# Shaping a minibinder against 3-hexulose-6-phosphate isomerase

A helical tyrosine, surrounded by aliphatic side chains and glycine-containing loops, marks the site on 3-hexulose-6-phosphate isomerase that this 63-residue minibinder addresses. Nothing here has been assayed: the structures and all effects on binding are model predictions.

Target sequence: MGNWEYEQMRTIVIDECKKALEAVEADKVQTYLKMITDAEKVFFIGVGRVLLSLEAIAKRYAHLGIRTVVVGQITEPAITQKDILVVGSGSGETLYPAGIARKAKSIGAKIIHIGSNPNSSLREAADLFVRIPVESRAKREDEIHSLQPMTSLFEQALLLFGDTTAMMMIKDRKIDIDSLWEYHANLE

Starting binder: MTPYEREVQRLAEEYAEELGLSDEDKQYLFDTAMRFAQFFEAHGEELEAKYAIYAAVFEFRNR

The two are predicted to dock like this:
């Protein structure tokens, strides 16, 4: 297996991620950022590798002074009407995140769904739907096709969306990027 | 106990030990996680034991 195969595969991965991020609607990003900034706490929920992307996002946002909580962490506090729950789910049909979202909504928290399926039951319950229109288990015709296995593109695009929005908040808050090293976890 | 039930029990004990929960609260976590698992199975979704516990903890924290 030659070096040209790595070059070919990295180009596929990067080009797909670029297309996915370009497809996110700018007005949805602005609303997302306002909701994140206005919330007392930001909770994240997902499963599998989507959860891994969300955990990375939660940690990055914490570096910016945002109180983030991953559903399932030992130190998890109660959610309130001052908080938001960010649900990562491409299809929006997985019952576990949907069940937690319904409970959070009954408490008065706002729900943000980041996913690919505009007609999911989870998206319909959400106060904001941020679409990353990439191939999901639902395999909708208006989704960006991916050559990558399973839902890798959604997971990658979700992580990069998190980093993109972190950069936007850094700029908006006029944070000196070099100062973030002072708050970085030293035991990593 | 089934392998699934053993795993839920193990996770409930781990959580309870870390937070110093009573035996009654530990039993609540186990029972609640099993209710979630049974509900989701009835609706065609197998719920990994850790997510059943996460759901139970969410309910416990927000009761």
């Amino acid at each position: 297996m030659g070096n040209w195969e790595y070059e070919q595969m990295r180009t596929i991965v990067i080009d797909e991620c670029k297309k996915a991020l370009e497809a996110v609607e700018a007005d949805k990003v602005q609303t997302y950022l306002k909701m994140i900034t206005d919330a007392e706490k930001v909770f994240f929920i997902g499963v599998g590798r989507v959860l891994l992307s969300l955990e990375a996002i939660a940690k990055r946002y914490a570096h910016l002074g945002i109180r983030t909580v991953v559903v399932g962490q030992i130190t998890e506090p109660a959610i309130t009407q001052k908080d938001i729950l960010v649900v990562g789910s491409g299809s929006g049909e997985t019952l576990y995140p949907a069940g937690i979202a319904r409970k959070a909504k009954s408490i008065g928290a706002k729900i943000i769904h980041i996913g690919s399926n505009p007609n999911s039951s989870l998206r319909e319950a959400a106060d904001l739907f941020v679409r990353i229109p990439v191939e999901s288990r639902a395999k909708r015709e208006d989704e960006i096709h991916s050559l990558q296995p399973m839902t890798s593109l959604f997971e990658q695009a979700l992580l990069l969306f998190g980093d993109t929005t972190a950069m936007m908040m850094i700029k908006d808050r006029k944070i000196d990027i070099d100062s973030l090293w002072e708050y970085h976890a030293n035991l990593e | 106990m089934t392998p699934y039930e053993r795993e839920v029990q193990r996770l409930a004990e781990e959580y309870a030990e870390e937070l110093g929960l009573s035996d009654e609260d530990k039993q609540y976590l186990f029972d609640t996680a099993m209710r979630f698992a049974q509900f989701f199975e009835a609706h065609g979704e197998e719920l990994e034991a850790k997510y059943a516990i996460y759901a139970a903890v969410f309910e416990f924290r927000n009761r």

The tyrosine is the target's Tyr96. At the outset it meets the binder's Phe40 in helix 2, Leu47 in the following loop, and Tyr51, Tyr54 and Ala55 in helix 3. Further along helix 3, Phe58 lies against the target's Val71, Ile79, Ile100 and Lys103, while helix 1 touches the target's Ile74.

Each mutant is made from, and compared with, the best design so far, called the template. Mutations are always in the binder, and target residues are identified as such.

## Mutant 1

With leucine in place of Ala55 and tyrosine in place of Val57, the binder may well bind less avidly, the model suggests. No reliable complex emerges. In the template, Ala55 sits against the target's Tyr96, and Val57 only grazes the target's Glu76. Both replacements add bulk, so crowding is plausible, though either could be responsible. The starting design remains the template.

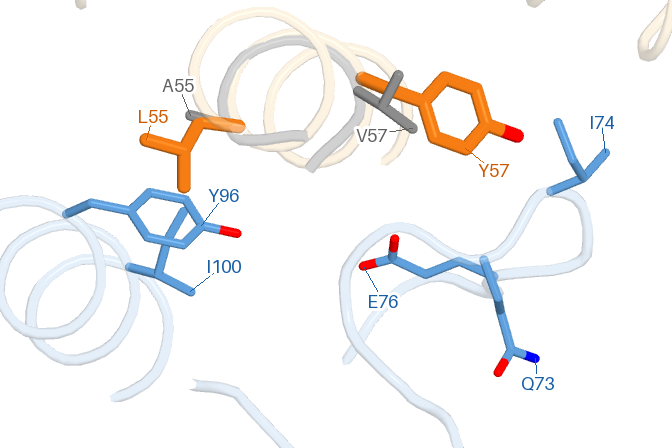
Leu55 and Tyr57 overlaid on the template's pose near the target's Glu76 and Tyr96, with old side chains gray, new ones orange and target residues blue. The close-ups each come from a single predicted structure, whose polar contacts are dashed; the discussion ignores those that don't recur across predictions.

## Mutant 2

This mutant has tryptophan in place of both Leu19 and Phe36, leucine in place of Phe60 and lysine in place of Arg61. The predicted effect on binding is strongly positive, and it becomes the template.

Phe36 had no steady contact, whereas Trp36 reaches the target's Gly99 and Ile100. Glycine leaves room on a helix surface that a broad ring can cover, making this an attractive explanation, although the mutation is not isolated. Trp19 still meets the target's Ile74, and Leu60 stays off the interface. Lys61 keeps the hydrogen bond to the target's Glu76 backbone but drops the one to Ile74.

Elsewhere, Phe39 gains contact with the target's Leu95 and Ala55 with its Ile100, while Tyr15 and Glu18 lose their hold on its Ile74.

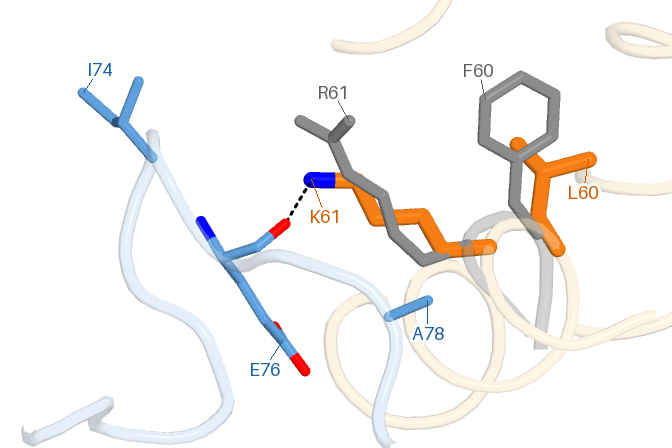
Lysine in place of Arg61 and leucine in place of Phe60, with the target's Ile74, Glu76 and Ala78.

## Mutant 3

With tyrosine in place of Phe40 and leucine in place of Tyr51, the target is predicted to be engaged far worse than by the template. The model cannot place this binder with confidence. Phe40 covered the target's Leu95 and Tyr96, where an added hydroxyl might be awkward to bury. Tyr51 touched the target's Val47, Leu51 and Tyr96 and hydrogen-bonded to its Gly48 backbone, a bond no leucine side chain can make.

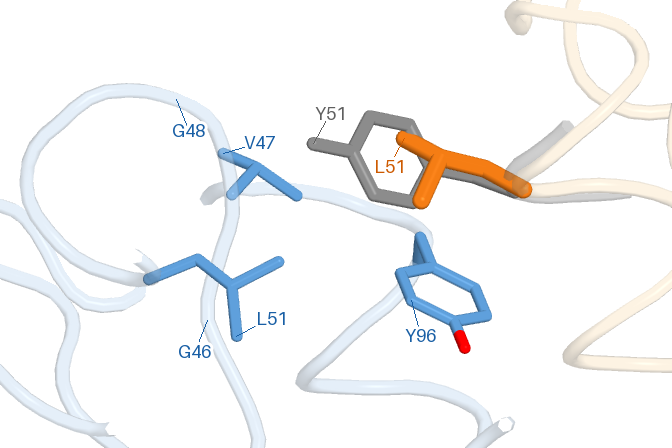
Leucine in place of Tyr51, with the target's Val47, Gly48, Leu51 and Tyr96.

## Mutant 4

The interaction made with leucine in place of Phe39 and methionine in place of Glu59 is computed to lose much of the template's strength. Phe39 rested on the target's Leu95, and Glu59 brushed its Lys103. The mutant has no dependable docked structure, and these modest contacts do not explain so large a loss.

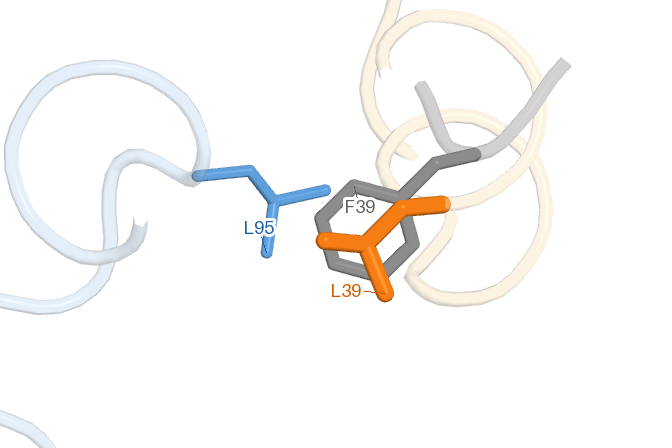
Leucine in place of Phe39, overlaid on the template's pose beside the target's Leu95.

## Mutant 5

Swap in isoleucine in place of Trp36, tyrosine in place of both His43 and Phe58, and lysine in place of Glu45, and the design ends up a much weaker binder in the model. Its position on the target becomes uncertain. Trp36 covered the target's Gly99 and Ile100, His43 and Glu45 met its Leu95, and Phe58 lay among its Ile79, Ile100, Lys103 and Ala104. Losing the large ring at 36 or bringing a hydroxyl into the mostly nonpolar surroundings of 58 could each be costly.

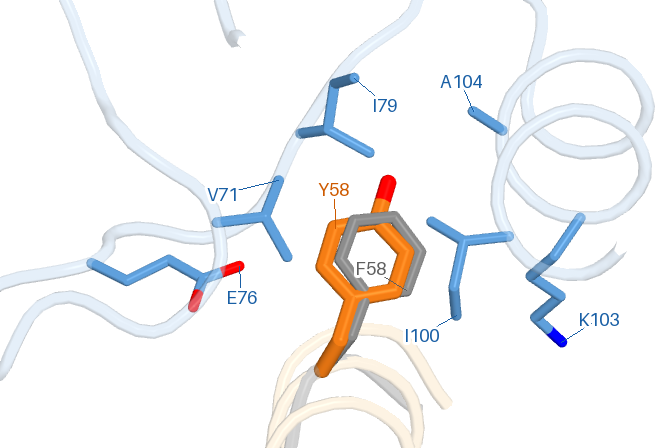
Tyrosine in place of Phe58, overlaid on the template's pose near the target's Ile79, Ile100, Lys103 and Ala104.

## Mutant 6

With leucine in place of Trp19 and aspartate in place of Leu47, the binder may well bind more avidly, by the model's estimate. It becomes the template.

The restored Leu19 only skims the target's Ile74, Asp47 has less contact with the target's Val47 than leucine had, and Glu45 leaves the target's Thr94. These diminished contacts do not explain the gain. Aspartate may simply suit the binder's loop, and Trp19 appears dispensable.

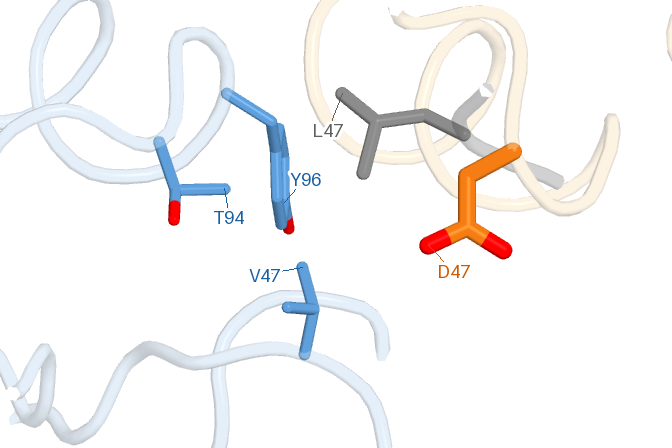
Aspartate in place of Leu47, with the target's Val47, Thr94 and Tyr96.

## Mutant 7

Here arginine stands in place of Tyr15, histidine in place of Phe40, tyrosine in place of Glu45 and valine in place of Tyr51. The predicted effect on binding is strongly negative. No trustworthy arrangement is found. Tyr15 touched the target's Ile74, and Glu45 hydrogen-bonded to its Leu95 backbone. Histidine makes a more polar cover for the target's Leu95 and Tyr96, while valine cannot reproduce tyrosine's bond to its Gly48. Any of these changes may contribute.

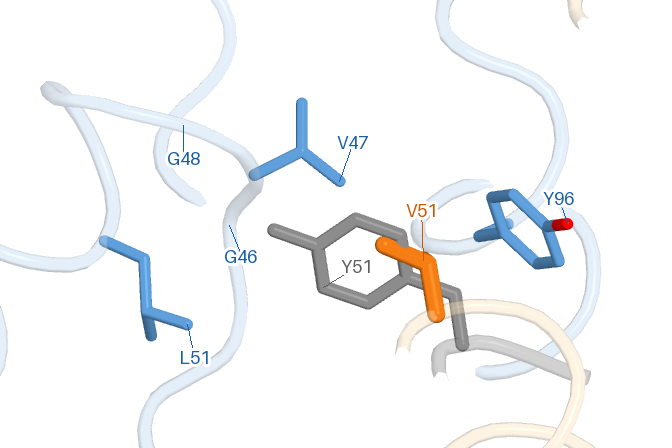
Valine in place of Tyr51, with the target's Val47, Gly48 and Tyr96.

## Mutant 8

With glutamine in place of Glu5, glutamate in place of Arg35, leucine in place of Phe39 and proline in place of Ala49, the target is predicted to be engaged better than by the template. All four are carried forward.

Positions 5, 35 and 49 make no steady target contact before or after, and Leu39 meets the target's Leu95 more lightly than phenylalanine did. The benefit may therefore be indirect: proline, for example, often suits the start of a helix. Leu39, also present in mutant 4, is evidently acceptable in this setting.

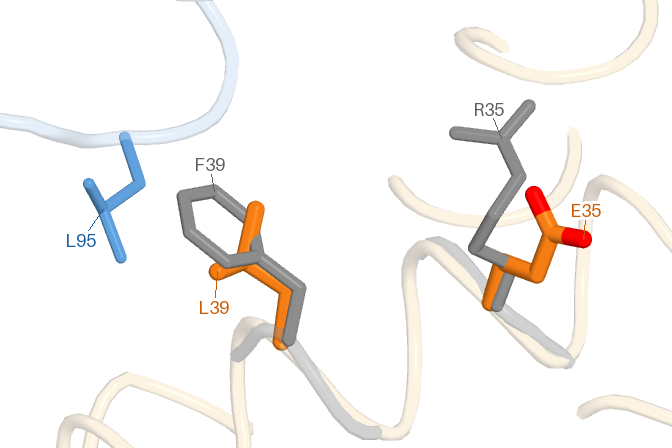
Leucine in place of Phe39 and glutamate in place of Arg35, with the target's Leu95.

## Mutant 9

The interaction made with aspartate in place of Phe58 and lysine in place of Glu59 is modelled as far weaker than the template's. The docking is unresolved. Phe58 lay against the target's Ile79, Ile100 and Ala104, a nonpolar patch poorly suited to a short, charged side chain. Lys59 would also bring positive charge near the target's Lys103.

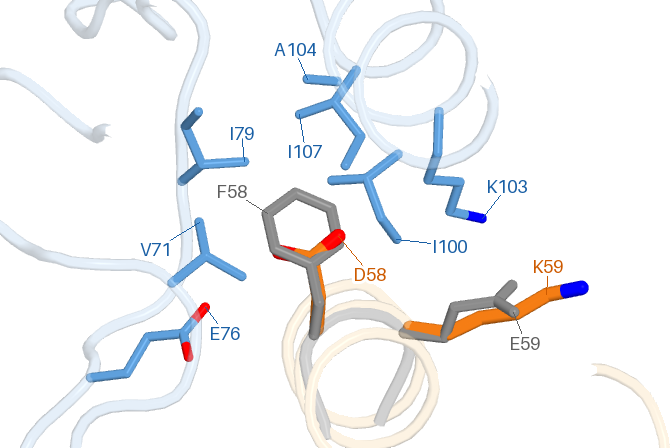
Asp58 and Lys59 overlaid on the template's pose near the target's Ile79, Ile100 and Lys103.

## Mutant 10

Swap in isoleucine in place of Glu18, glutamine in place of Leu39, serine in place of Glu45 and tyrosine in place of Phe58, and the design ends up a far weaker binder by prediction. Again the complex is ill defined. Glu18 and Leu39 had only glancing contacts, with the target's Ile74 and Leu95 respectively. Serine may be too short to keep the bond from position 45 to the target's Leu95 backbone, and Tyr58 adds a hydroxyl beside nonpolar groups. Mutant 5 altered both positions too, so their effects remain entangled.

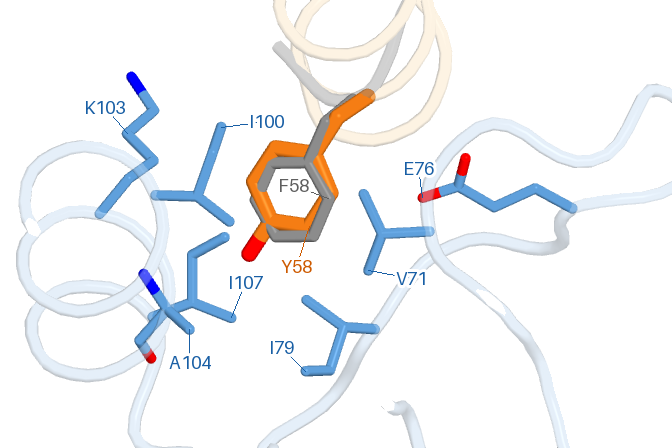
Tyrosine in place of Phe58, with the target's Ile79, Ile100 and Ala104.

## Mutant 11

With asparagine in place of Glu46 and methionine in place of Glu59, the binder may well hold the target more avidly, according to the model. This is the new template.

Glu59 made only marginal contact with the target's Lys103, whereas Met59 lies against it. Lysine's long hydrocarbon stem can accommodate a nonpolar partner, which may help, although Asn46, away from the target, could also contribute. Tyr15 leaves the target's Ile74, and Phe58 its Ala104. Both mutations of mutant 4 are now present, so that earlier loss seems to depend on the surrounding sequence.

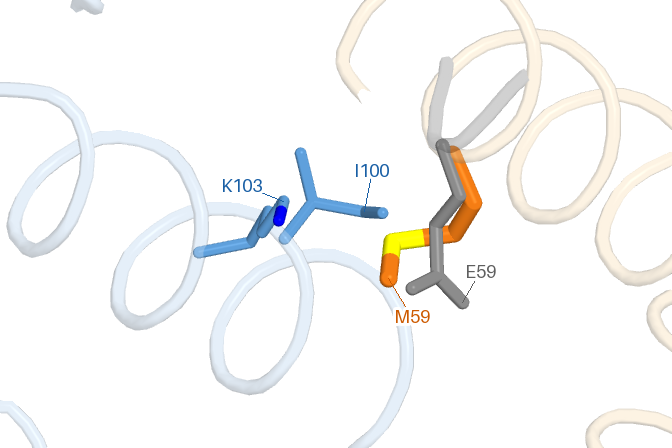
Methionine in place of Glu59, with the target's Ile100 and Lys103.

## Mutant 12

This mutant carries leucine in place of Tyr51, threonine in place of Tyr54, asparagine in place of Ala55 and phenylalanine in place of Lys61. The computed effect on binding is sharply negative. No credible binding mode remains. The first three positions all met the target's Tyr96, with Tyr54 also covering its Gly72. The new side chains cannot supply the hydrogen bonds to the target's Gly48 and Glu76 backbones, so both shape and polar anchoring probably suffer.

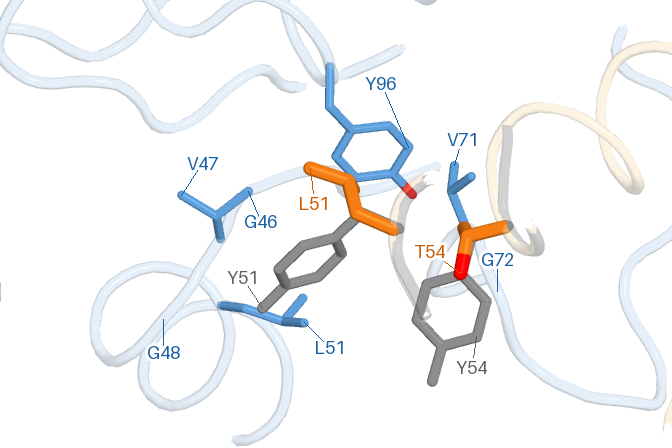
Leu51 and Thr54 overlaid on the template's pose near the target's Gly48, Gly72 and Tyr96.

## Mutant 13

With phenylalanine in place of Tyr54 and leucine in place of Ala55, the target is expected to be engaged far worse than by the template. The model settles on no firm placement. Phenylalanine preserves the ring that met the target's Gly72 and Tyr96, whereas leucine enlarges a residue already against its Tyr96 and Ile100. Crowding at 55 is the likelier cause and fits mutants 1 and 12, though the lost hydroxyl may matter.

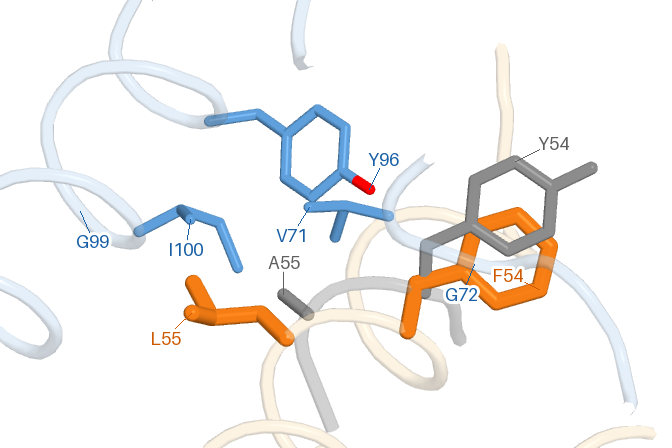
Phenylalanine in place of Tyr54 and leucine in place of Ala55, with the target's Gly72, Tyr96 and Ile100.

## Mutant 14

The interaction made with glutamate in place of Pro3 and arginine in place of Glu14 is predicted to keep roughly the template's strength. Both positions lie in helix 1 and lack steady target contact before and after, consistent with the neutral result. The template is retained.

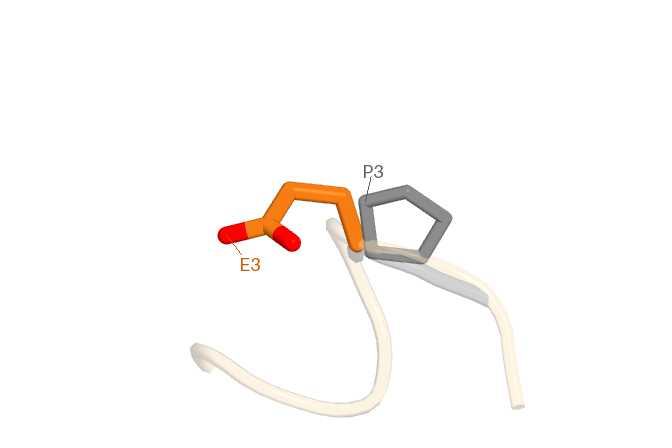
Glutamate in place of Pro3, with no target residue near enough to draw.

## Mutant 15

Swap in arginine in place of Glu18, glutamine in place of Phe40, tryptophan in place of Tyr51 and methionine in place of Lys61, and the design ends up a much weaker binder in the calculation. Its orientation is left in doubt. Glu18 was peripheral, but glutamine removes the ring over the target's Leu95 and Tyr96. Tryptophan, though aromatic, may not reproduce tyrosine's bond to the target's Gly48, and methionine lacks the amine that can bond to its Glu76 backbone.

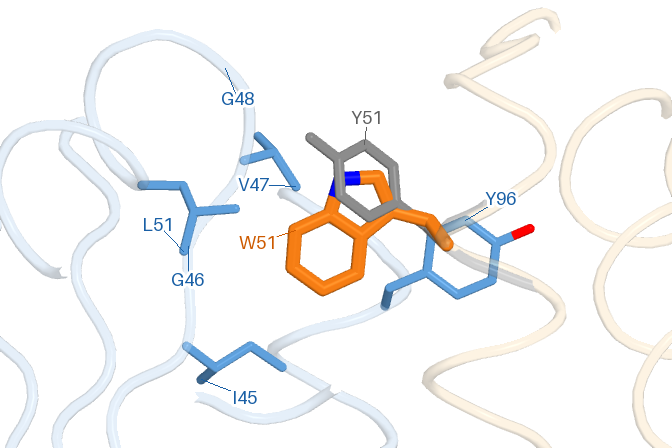
Tryptophan in place of Tyr51, with the target's Val47, Gly48 and Tyr96.

## Mutant 16

With isoleucine in place of Phe40, arginine in place of Glu45, leucine in place of Ala55 and proline in place of Lys61, the binder may well bind far less avidly, the model indicates. It yields no convincing complex. Phe40 and Glu45 both met the target's Leu95, and their replacements differ in shape or charge. Leu55 again risks crowding the target's Tyr96, while Pro61 cannot donate a hydrogen bond to its Glu76 and may distort helix 3.

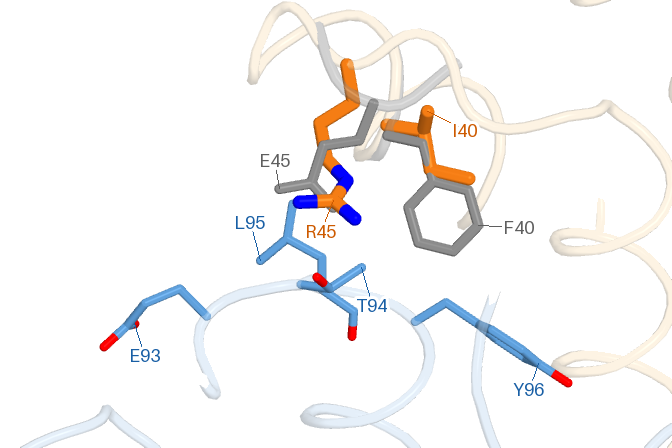
Arg45 and Ile40 overlaid on the template's pose near the target's Thr94, Leu95 and Tyr96.

## The final design

Mutant 11 is the best overall, with a confidently modelled interface and far better predicted binding than the start. It carries Trp36, Leu60 and Lys61 from mutant 2, Asp47 from mutant 6, Gln5, Glu35, Leu39 and Pro49 from mutant 8, and its own Asn46 and Met59.

Final binder: MTPYQREVQRLAEEYAEELGLSDEDKQYLFDTAMEWAQLFEAHGENDEPKYAIYAAVFMLKNR

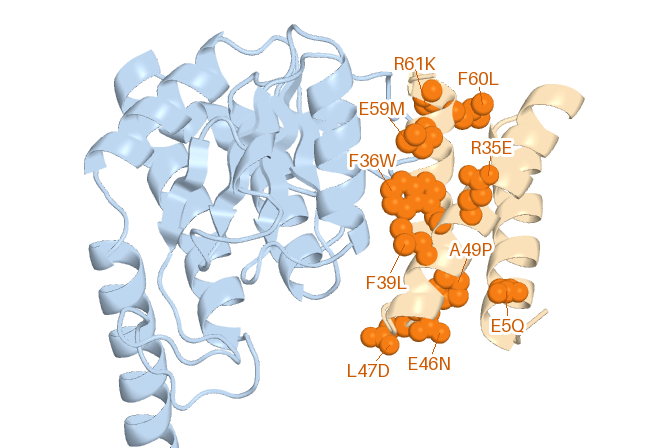
The final complex, with the target pale blue, the binder pale orange and side chains that differ from the start as orange spheres.

## What this target wants

The predictions favor aromatic side chains around the target's Tyr96: Phe40, Tyr51 and Tyr54, with a small alanine at 55. Alongside them, they favor Trp36 over the target's Gly99 and Ile100, Phe58 in the patch around its Ile79 and Ile100, and Met59 against its Lys103.

Polar anchors go to the target's backbone, with Glu45 bonding to Leu95, Tyr51 to Gly48, Lys61 to Glu76 and Asn62 to Ile79. His43 adds further cover for the target's Leu95.

Because mutations always come in groups, these individual preferences are inferences. The predictions argue against enlarging Ala55, replacing Phe40, Glu45 or Tyr51, and putting a hydroxyl or a charge at position 58.